Designing a minibinder against cofilin-2

Target, cofilin-2: MASGVTVNDEVIRVFNDMKVRKSSTQDEVKKRKKAVLFCLSEDRKKIIVEEGKQILVGDIGETVDDPYACFVKLLPLNDCRYGLYDATYETKESKKEDLVFIFWAPESAPLKSKMIYASSKDAIKKKFTGIKHEWQVNGLDDIQDRTTLAEKLGGNVVVSLEGKPL

Starting binder, 69 residues: SLKNFSKEELEKIEEQYSFLIGLLKENKSLKEFFEKEKDFKFAFRGEPKILEAVIKMVQKEVKKVAEQQ

In silico complex, binder last:
Amino acid sequence: MASGVTVNDEVIRVFNDMKVRKSSTQDEVKKRKKAVLFCLSEDRKKIIVEEGKQILVGDIGETVDDPYACFVKLLPLNDCRYGLYDATYETKESKKEDLVFIFWAPESAPLKSKMIYASSKDAIKKKFTGIKHEWQVNGLDDIQDRTTLAEKLGGNVVVSLEGKPL
Amino acid sequence: SLKNFSKEELEKIEEQYSFLIGLLKENKSLKEFFEKEKDFKFAFRGEPKILEAVIKMVQKEVKKVAEQQ
């Protein structure tokens, strides 16, 4: 335990469910998380799944038109978060799907929050075995531009994100 | 160095220092803190002088503890 903050088991369970994609029915696929946020518990001793801060695959095309834009709207302007976003993207050769670990640290976040999240980042990332993409973001002007995410996923070879051409 | 900070800024520096030293002593991972400087610089992009002051205070304490062994 590197930072004194522990990772709640549910956080690890959510990551593994998103990564392994065990679902076998259309109903199970619809309940799979597309995006989720994690935050500190009230006592600041655990990283927990933030209640009510998720997007399900089944929401897309129903209550959610643009899953990336919806994910960005979940981020608080005045506090840090970690997040997972399951990006669907295309290159000229294939369609791909990869999890992106996001460290959100906006300028308006309290300094104590910035310190705790920065010192805890490696501990949570270590639990996310096999995660390939980490994105550290300080503001909406950076994260609203989906071309920046496309660059993180594969640079100039990415031609579409979430079914929309770049 | 600390003379250039307002009272409010000094209170913030002390709070961050006290918190971080508590974590480092509890975890005994002092070297890992300095290897993670990138993450702290990222998170404190808007407050670089406060972070610099906190880092200097931590470095001084780490050096002091190392010399006692």
């Amino acid at each position: 335990m590197a930072s004194g903050v522990t990772v709640n088991d549910e956080v690890i369970r959510v990551f593994n469910d998103m990564k392994v994609r065990k679902s076998s029915t259309q109903d199970e696929v619809k309940k799979r998380k597309k995006a989720v946020l994690f935050c500190l518990s009230e006592d600041r001793k655990k990283i927990i799944v933030e209640e009510g801060k998720q997007i399900l695959v089944g929401d897309i095309g129903e209550t959610v038109d643009d899953p990336y834009a919806c994910f960005v709207k979940l981020l608080p302007l005045n506090d840090c978060r970690y997040g997972l976003y399951d990006a669907t993207y295309e290159t000229k050769e294939s369609k791909k799907e990869d999890l992106v670990f996001i460290f959100w640290a906006p300028e308006s976040a309290p300094l104590k929050s910035k310190m705790i999240y920065a010192s805890s980042k490696d501990a949570i990332k270590k639990k996310f075995t096999g995660i390939k993409h980490e994105w550290q973001v300080n503001g909406l002007d950076d994260i609203q531009d989906r071309t920046t995410l496309a660059e993180k996923l594969g640079g100039n070879v990415v031609v579409s994100l979430e079914g929309k051409p770049l | 160095s600390l003379k250039n900070f307002s009272k409010e800024e000094l209170e913030k520096i002390e709070e961050q220092y006290s918190f971080l030293i508590g974590l480092l002593k509890e975890n005994k991972s002092l070297k890992e803190f300095f290897e993670k400087e990138k993450d702290f610089k990222f998170a404190f992009r808007g407050e670089p002088k406060i972070l610099e002051a906190v880092i200097k205070m931590v470095q001084k304490e780490v050096k002091k503890v190392a010399e006692q062994q």

The site centres on the target's helical stretch from Leu111 to Lys126. It also includes strand residues Phe103, Gln136 and Val137, and loop residues such as Ala2, Ser3, Ala105 and Asn138. All structures and binding changes here come from computer predictions, with nothing measured.

Each variant is compared with the template, the best design so far. Mutations are always in the binder, and the residues they contact belong to the target.

1. Problem: Leu23, in helix 1, grazes the target's Ser3 and Ser119. Does p.Leu23Phe give the target a stronger partner than the template? Solution: No, a weaker one is predicted. The variant has no reliable placement; perhaps the rigid ring fits poorly beside these small residues.

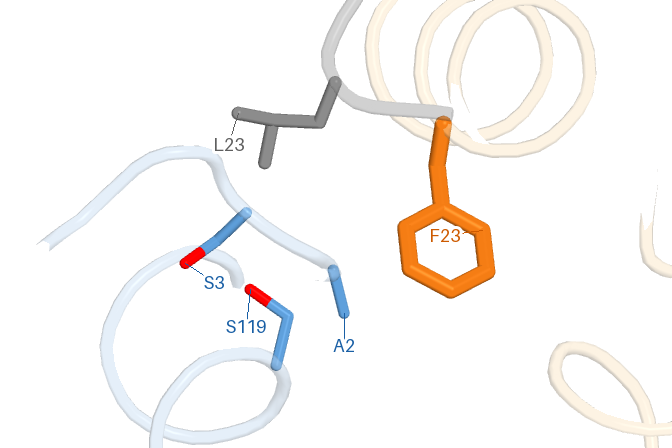
p.Leu23Phe near Ser3 and Ser119, with the old side chain gray, the new one orange and target residues blue. Dashes in these pictures mark polar contacts in a single prediction; only those that persist from model to model count as bonds in the text.

2. Problem: Asp39, in helix 2, forms a salt bridge with Lys121 and a hydrogen bond with Gln136, but lies near the like charges of Asp122 and Glu134. Is p.Asp39Ser harmful or helpful? Solution: Very harmful, by prediction. No dependable complex emerges. Serine removes the repulsion but may be too short to replace the polar contacts.

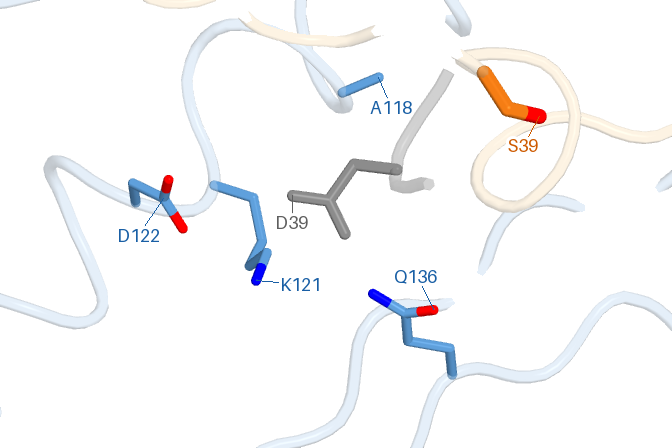
p.Asp39Ser overlaid on the template pose, near Lys121, Asp122 and Gln136.

3. Problem: Gln16, in helix 1, rests against Leu111 and Met115, while Asp39 pairs with Lys121. Does p.Gln16Met + p.Asp39Asn reduce affinity? Solution: No, predicted affinity increases, and this becomes the template. Met16 meets the same hydrophobic pair with a greasier side chain. Asn39 gives up the salt bridge but hydrogen-bonds to Asp122 and the Ala118 backbone, plausibly turning repulsion into attraction. Either mutation, or both, could be responsible.

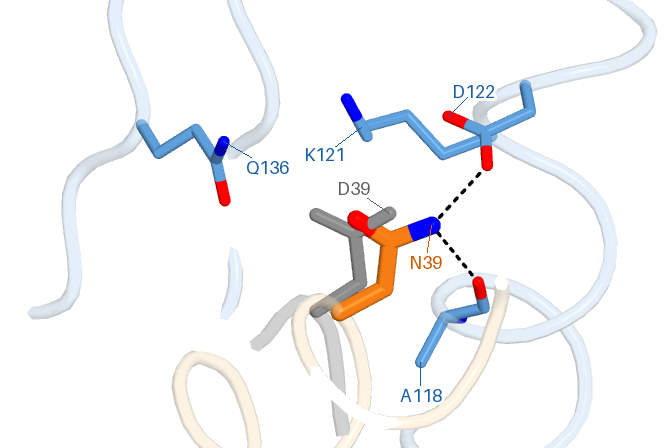
p.Asp39Asn near Ala118, Lys121 and Asp122.

4. Problem: Asn39 bonds to Ala118 and Asp122, and neighbouring Phe40 covers Met115, Ala118 and Ser119. What is the expected outcome of p.Asn39Gln + p.Phe40Gln? Solution: Probably greatly diminished binding, with no trustworthy pose. A longer amide may misalign the hydrogen bonds, or a polar residue at 40 may suit Met115 poorly.

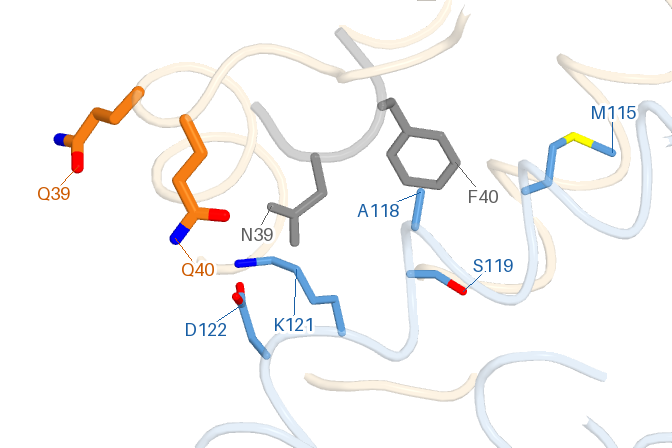
p.Asn39Gln + p.Phe40Gln overlaid on the template pose, near Met115, Ala118 and Asp122.

5. Problem: Glu35, in helix 2, just reaches Asp122. Loop residue Arg45 hydrogen-bonds to Asn138 and forms a salt bridge with Asp142. What's the likely effect of p.Glu35Asp + p.Arg45Tyr? Solution: Likely no real change, so the template stays. Asp35 makes no lasting contact and Tyr45 only leans on Asn138, suggesting that arginine's polar bonds are dispensable.

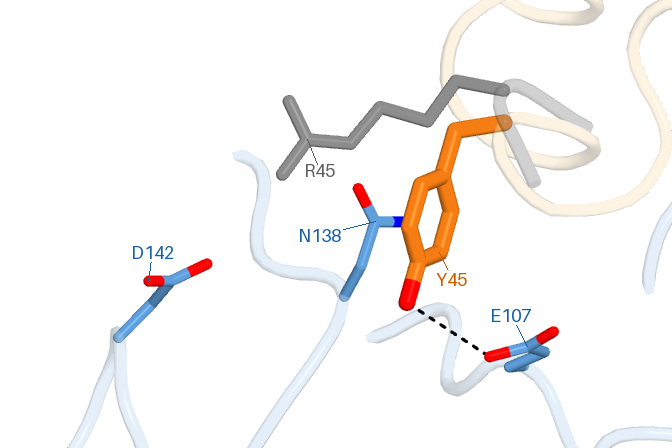
p.Arg45Tyr near Asn138 and Asp142.

6. Problem: Phe44, in helix 2, packs against Leu111, Lys114 and Met115. Does p.Phe44Ala make a stronger partner? Solution: No, a much weaker one is predicted. Ala44 loses steady contact, and the binder's Met16, Lys36 and Phe40 also lose some packing. The ring probably anchors this hydrophobic patch.

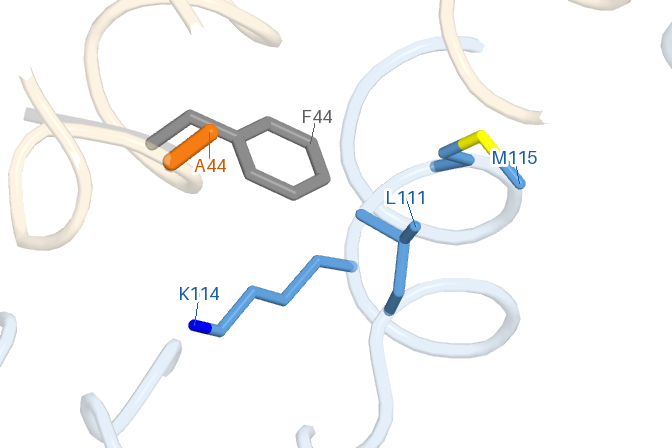
p.Phe44Ala near Leu111, Lys114 and Met115.

7. Problem: Met16 lies against Leu111 and Met115. Is p.Met16Ala harmful or helpful? Solution: Harmful, the prediction suggests. Ala16 only brushes Met115, and a methyl group is presumably too small to cover the patch.

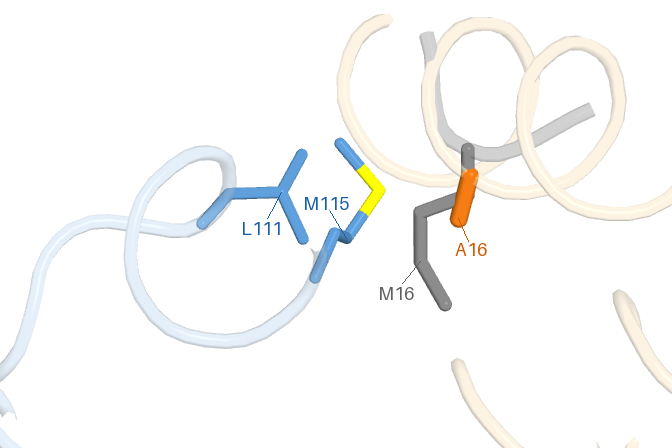
p.Met16Ala near Leu111 and Met115.

8. Problem: Ala43, in helix 2, lightly touches Ala105, Lys114, Ala118 and Asn138. Does p.Ala43Arg reduce affinity? Solution: Yes, predicted affinity falls sharply, and the binder's position becomes uncertain. Arginine probably overfills the space and brings positive charge close to Lys114.

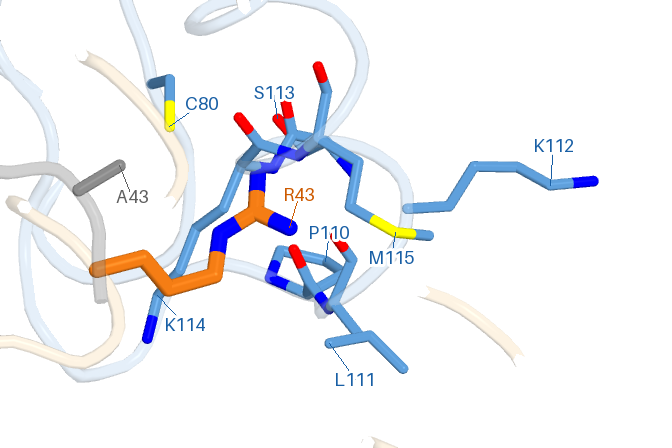
p.Ala43Arg overlaid on the template pose, near Leu111, Lys114 and Met115.

9. Problem: In helix 1, Leu23 now packs against Ala2, Ser3 and Ser119, and Glu26 against Ser3. What is the expected outcome of p.Leu23His + p.Glu26His? Solution: Probably diminished binding. His23 keeps only Ser3, which His26 scarcely reaches. The reduced packing may explain the loss, though neither mutation can be singled out.

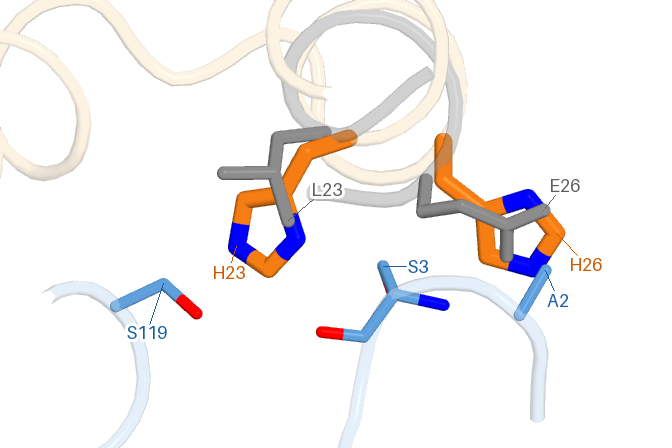
p.Leu23His + p.Glu26His near Ala2, Ser3 and Ser119.

10. Problem: Phe42, in helix 2, spans Phe103, Ala105, Gln136, Val137 and Asn138, also making a backbone hydrogen bond to Asn138. Ala43 makes light contacts alongside. What's the likely effect of p.Phe42Ser + p.Ala43Pro? Solution: Likely a large loss in binding, without a credible pose. Serine removes a broad packing surface and proline may distort the helix; either could suffice.

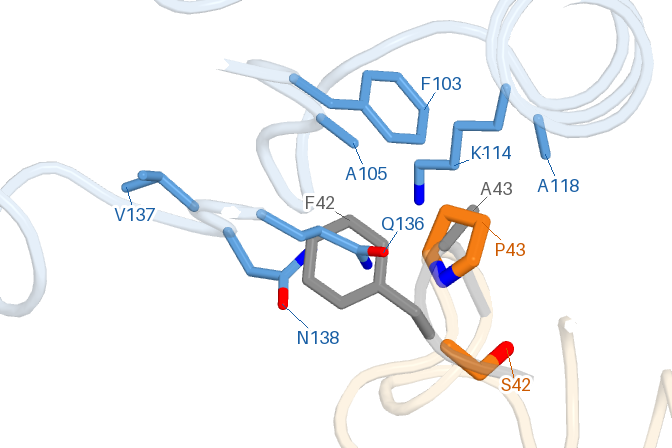
p.Phe42Ser + p.Ala43Pro near Phe103, Ala105, Lys114 and Asn138.

11. Problem: Phe40 covers Met115, Ala118 and Ser119. Does p.Phe40Leu make a stronger partner? Solution: No, an equivalent one is predicted, and the template stays. Leu40 retains Met115 and Ala118, so hydrophobic bulk seems sufficient without a ring.

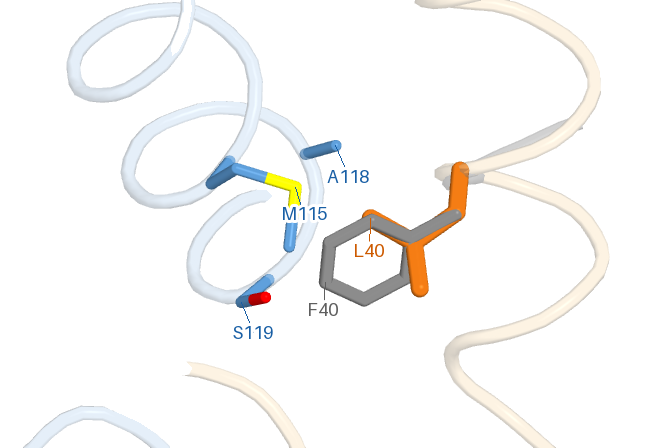
p.Phe40Leu near Met115, Ala118 and Ser119.

12. Problem: Glu35 grazes Asp122, and Phe42 lies across the target's strands. Is p.Glu35Asn + p.Phe42Tyr harmful or helpful? Solution: Neither, by prediction, so both are set aside. Asn35 still grazes Asp122, while Tyr42 packs only on Gln136. A new salt bridge from the binder's Glu47 to Lys114 may offset the lost packing.

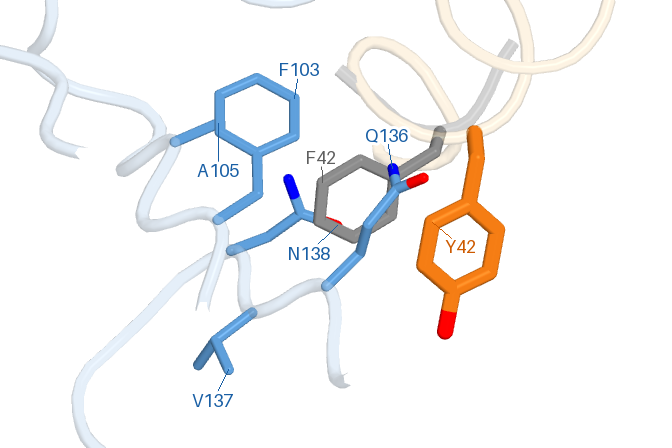
p.Phe42Tyr near Phe103, Gln136 and Asn138.

13. Problem: Phe34, in helix 2, has no lasting target contact, while Arg45 engages Asn138 and Asp142. Does p.Phe34Asp + p.Arg45Lys reduce affinity? Solution: No, predicted affinity rises greatly, giving a new template. Asp34 also stays clear of the target. Lys45 keeps the Asn138 hydrogen bond but loses Asp142, and the binder's Glu47 pairs with Lys114. These contacts do not explain so large a gain, and neither mutation is tested alone.

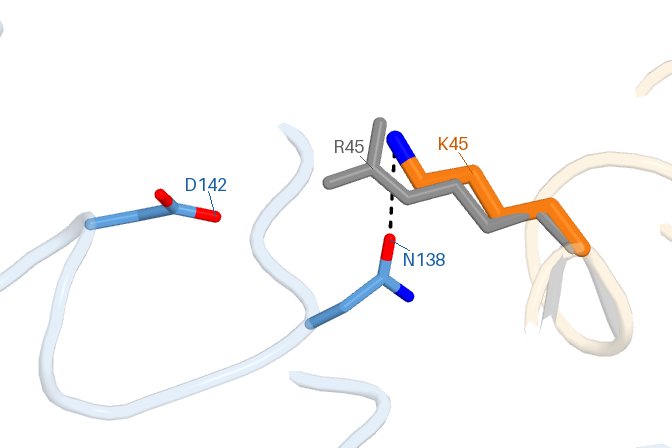
p.Arg45Lys near Asn138 and Asp142.

14. Problem: Glu35 remains at the fringe of Asp122. What is the expected outcome of p.Glu35Lys? Solution: Probably unchanged binding, so the template stays. Lys35 hardly touches Asp122 either, and is perhaps too peripheral for its charge to matter.

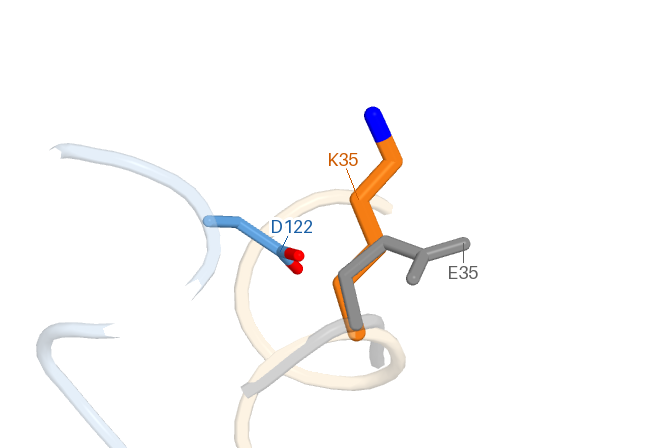
p.Glu35Lys near Asp122.

15. Problem: Glu15, in helix 1, rests on Leu111 and Met115, and Ala43 skims Ala105, Lys114 and Ala118. What's the likely effect of p.Glu15Ile + p.Ala43Asp? Solution: Likely a severe loss in binding, with no convincing placement. Burying a charge in the tight space at 43 is a plausible cause, though Ile15 may contribute.

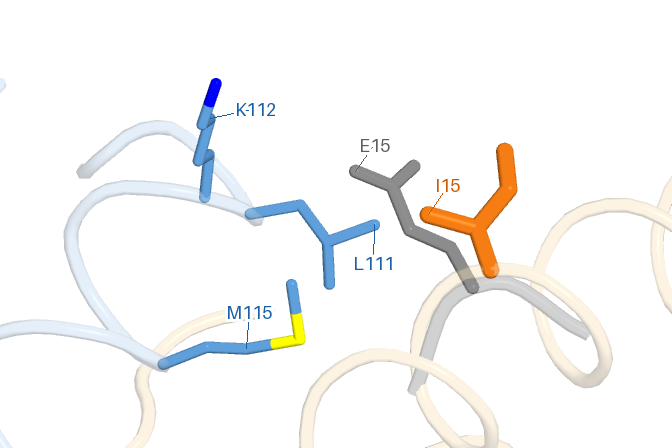
p.Glu15Ile overlaid on the template pose, near Leu111, Lys112 and Met115.

16. Problem: Glu26 now lies against Ala2. Does p.Glu26Ile make a stronger partner? Solution: No, a weaker one is predicted. Ile26 makes no steady contact, and the binder's Glu47 loses its salt bridge to Lys114, although its Phe40 and Phe42 regain packing. A long polar side chain may better suit the target's N-terminus.

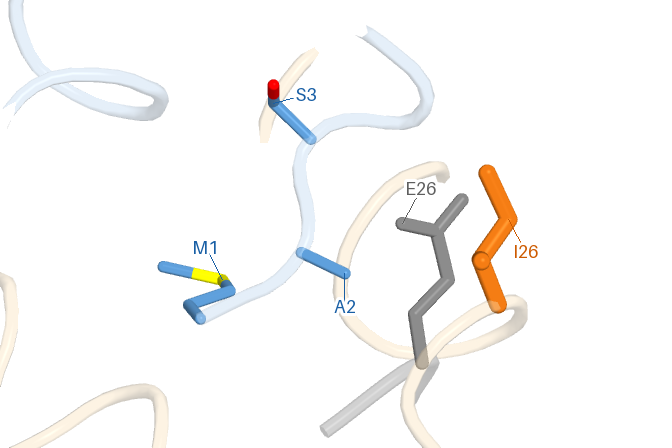
p.Glu26Ile near Met1, Ala2 and Ser3.

17. Problem: Lys36, in helix 2, hydrogen-bonds to the Ser119 backbone. Is p.Lys36Ile harmful or helpful? Solution: Helpful, by prediction, and it is kept. Ile36 packs against Ser119, displaced from the contacts of the binder's Leu23, while the binder's Phe40 regains Ala118 and its Phe42 regains Ala105. A compact nonpolar side chain may seat helix 2 more snugly.

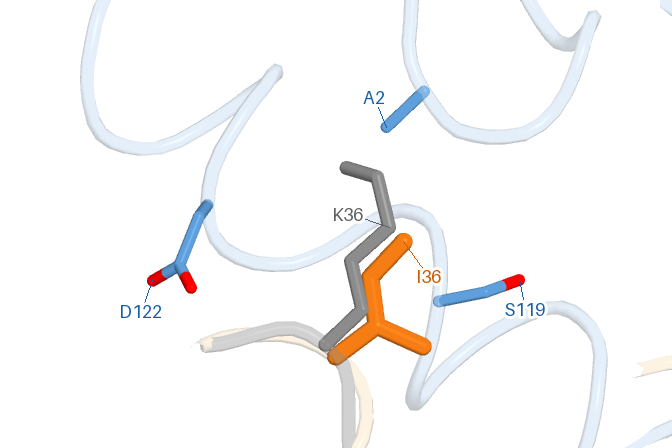
p.Lys36Ile near Ser119 and Asp122.

The best design carries p.Gln16Met + p.Phe34Asp + p.Lys36Ile + p.Asp39Asn + p.Arg45Lys. Its interface is confidently modelled, and its predicted binding is far better than the starting binder's.

Final binder: SLKNFSKEELEKIEEMYSFLIGLLKENKSLKEFDEIEKNFKFAFKGEPKILEAVIKMVQKEVKKVAEQQ

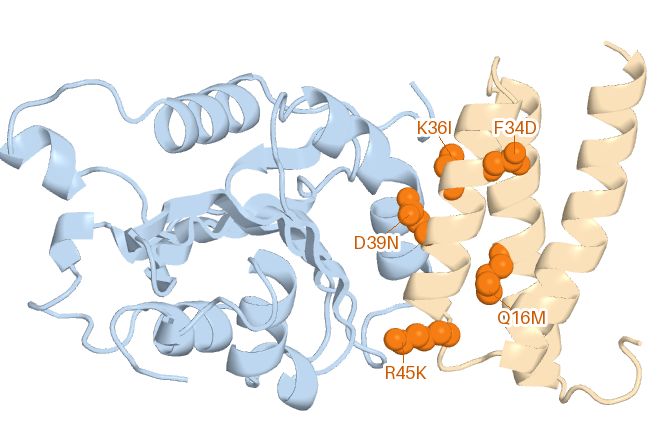
The final complex, with the target pale blue, the binder pale orange and side chains changed from the start as orange spheres.

The predictions favor hydrophobic cover over the target's Leu111 and Met115. Binder Phe44 and Met16 supply it, with Phe19 alongside and either phenylalanine or leucine at 40. They also favor isoleucine at 36 against the target's Ser119, and support asparagine at 39 for bonding to the target's Ala118 and Asp122. An aromatic residue at 42 serves the target's strands, and alanine suits the close space at 43. Asp34 and Lys45 are favored as a pair, while position 35 tolerates varied polar residues.

The predictions argue against shrinking binder positions 16 or 44 to alanine, using serine at 39, putting a ring at 23, or placing isoleucine at 26. Charge or proline at 43 also looks risky, although only arginine is tested there alone.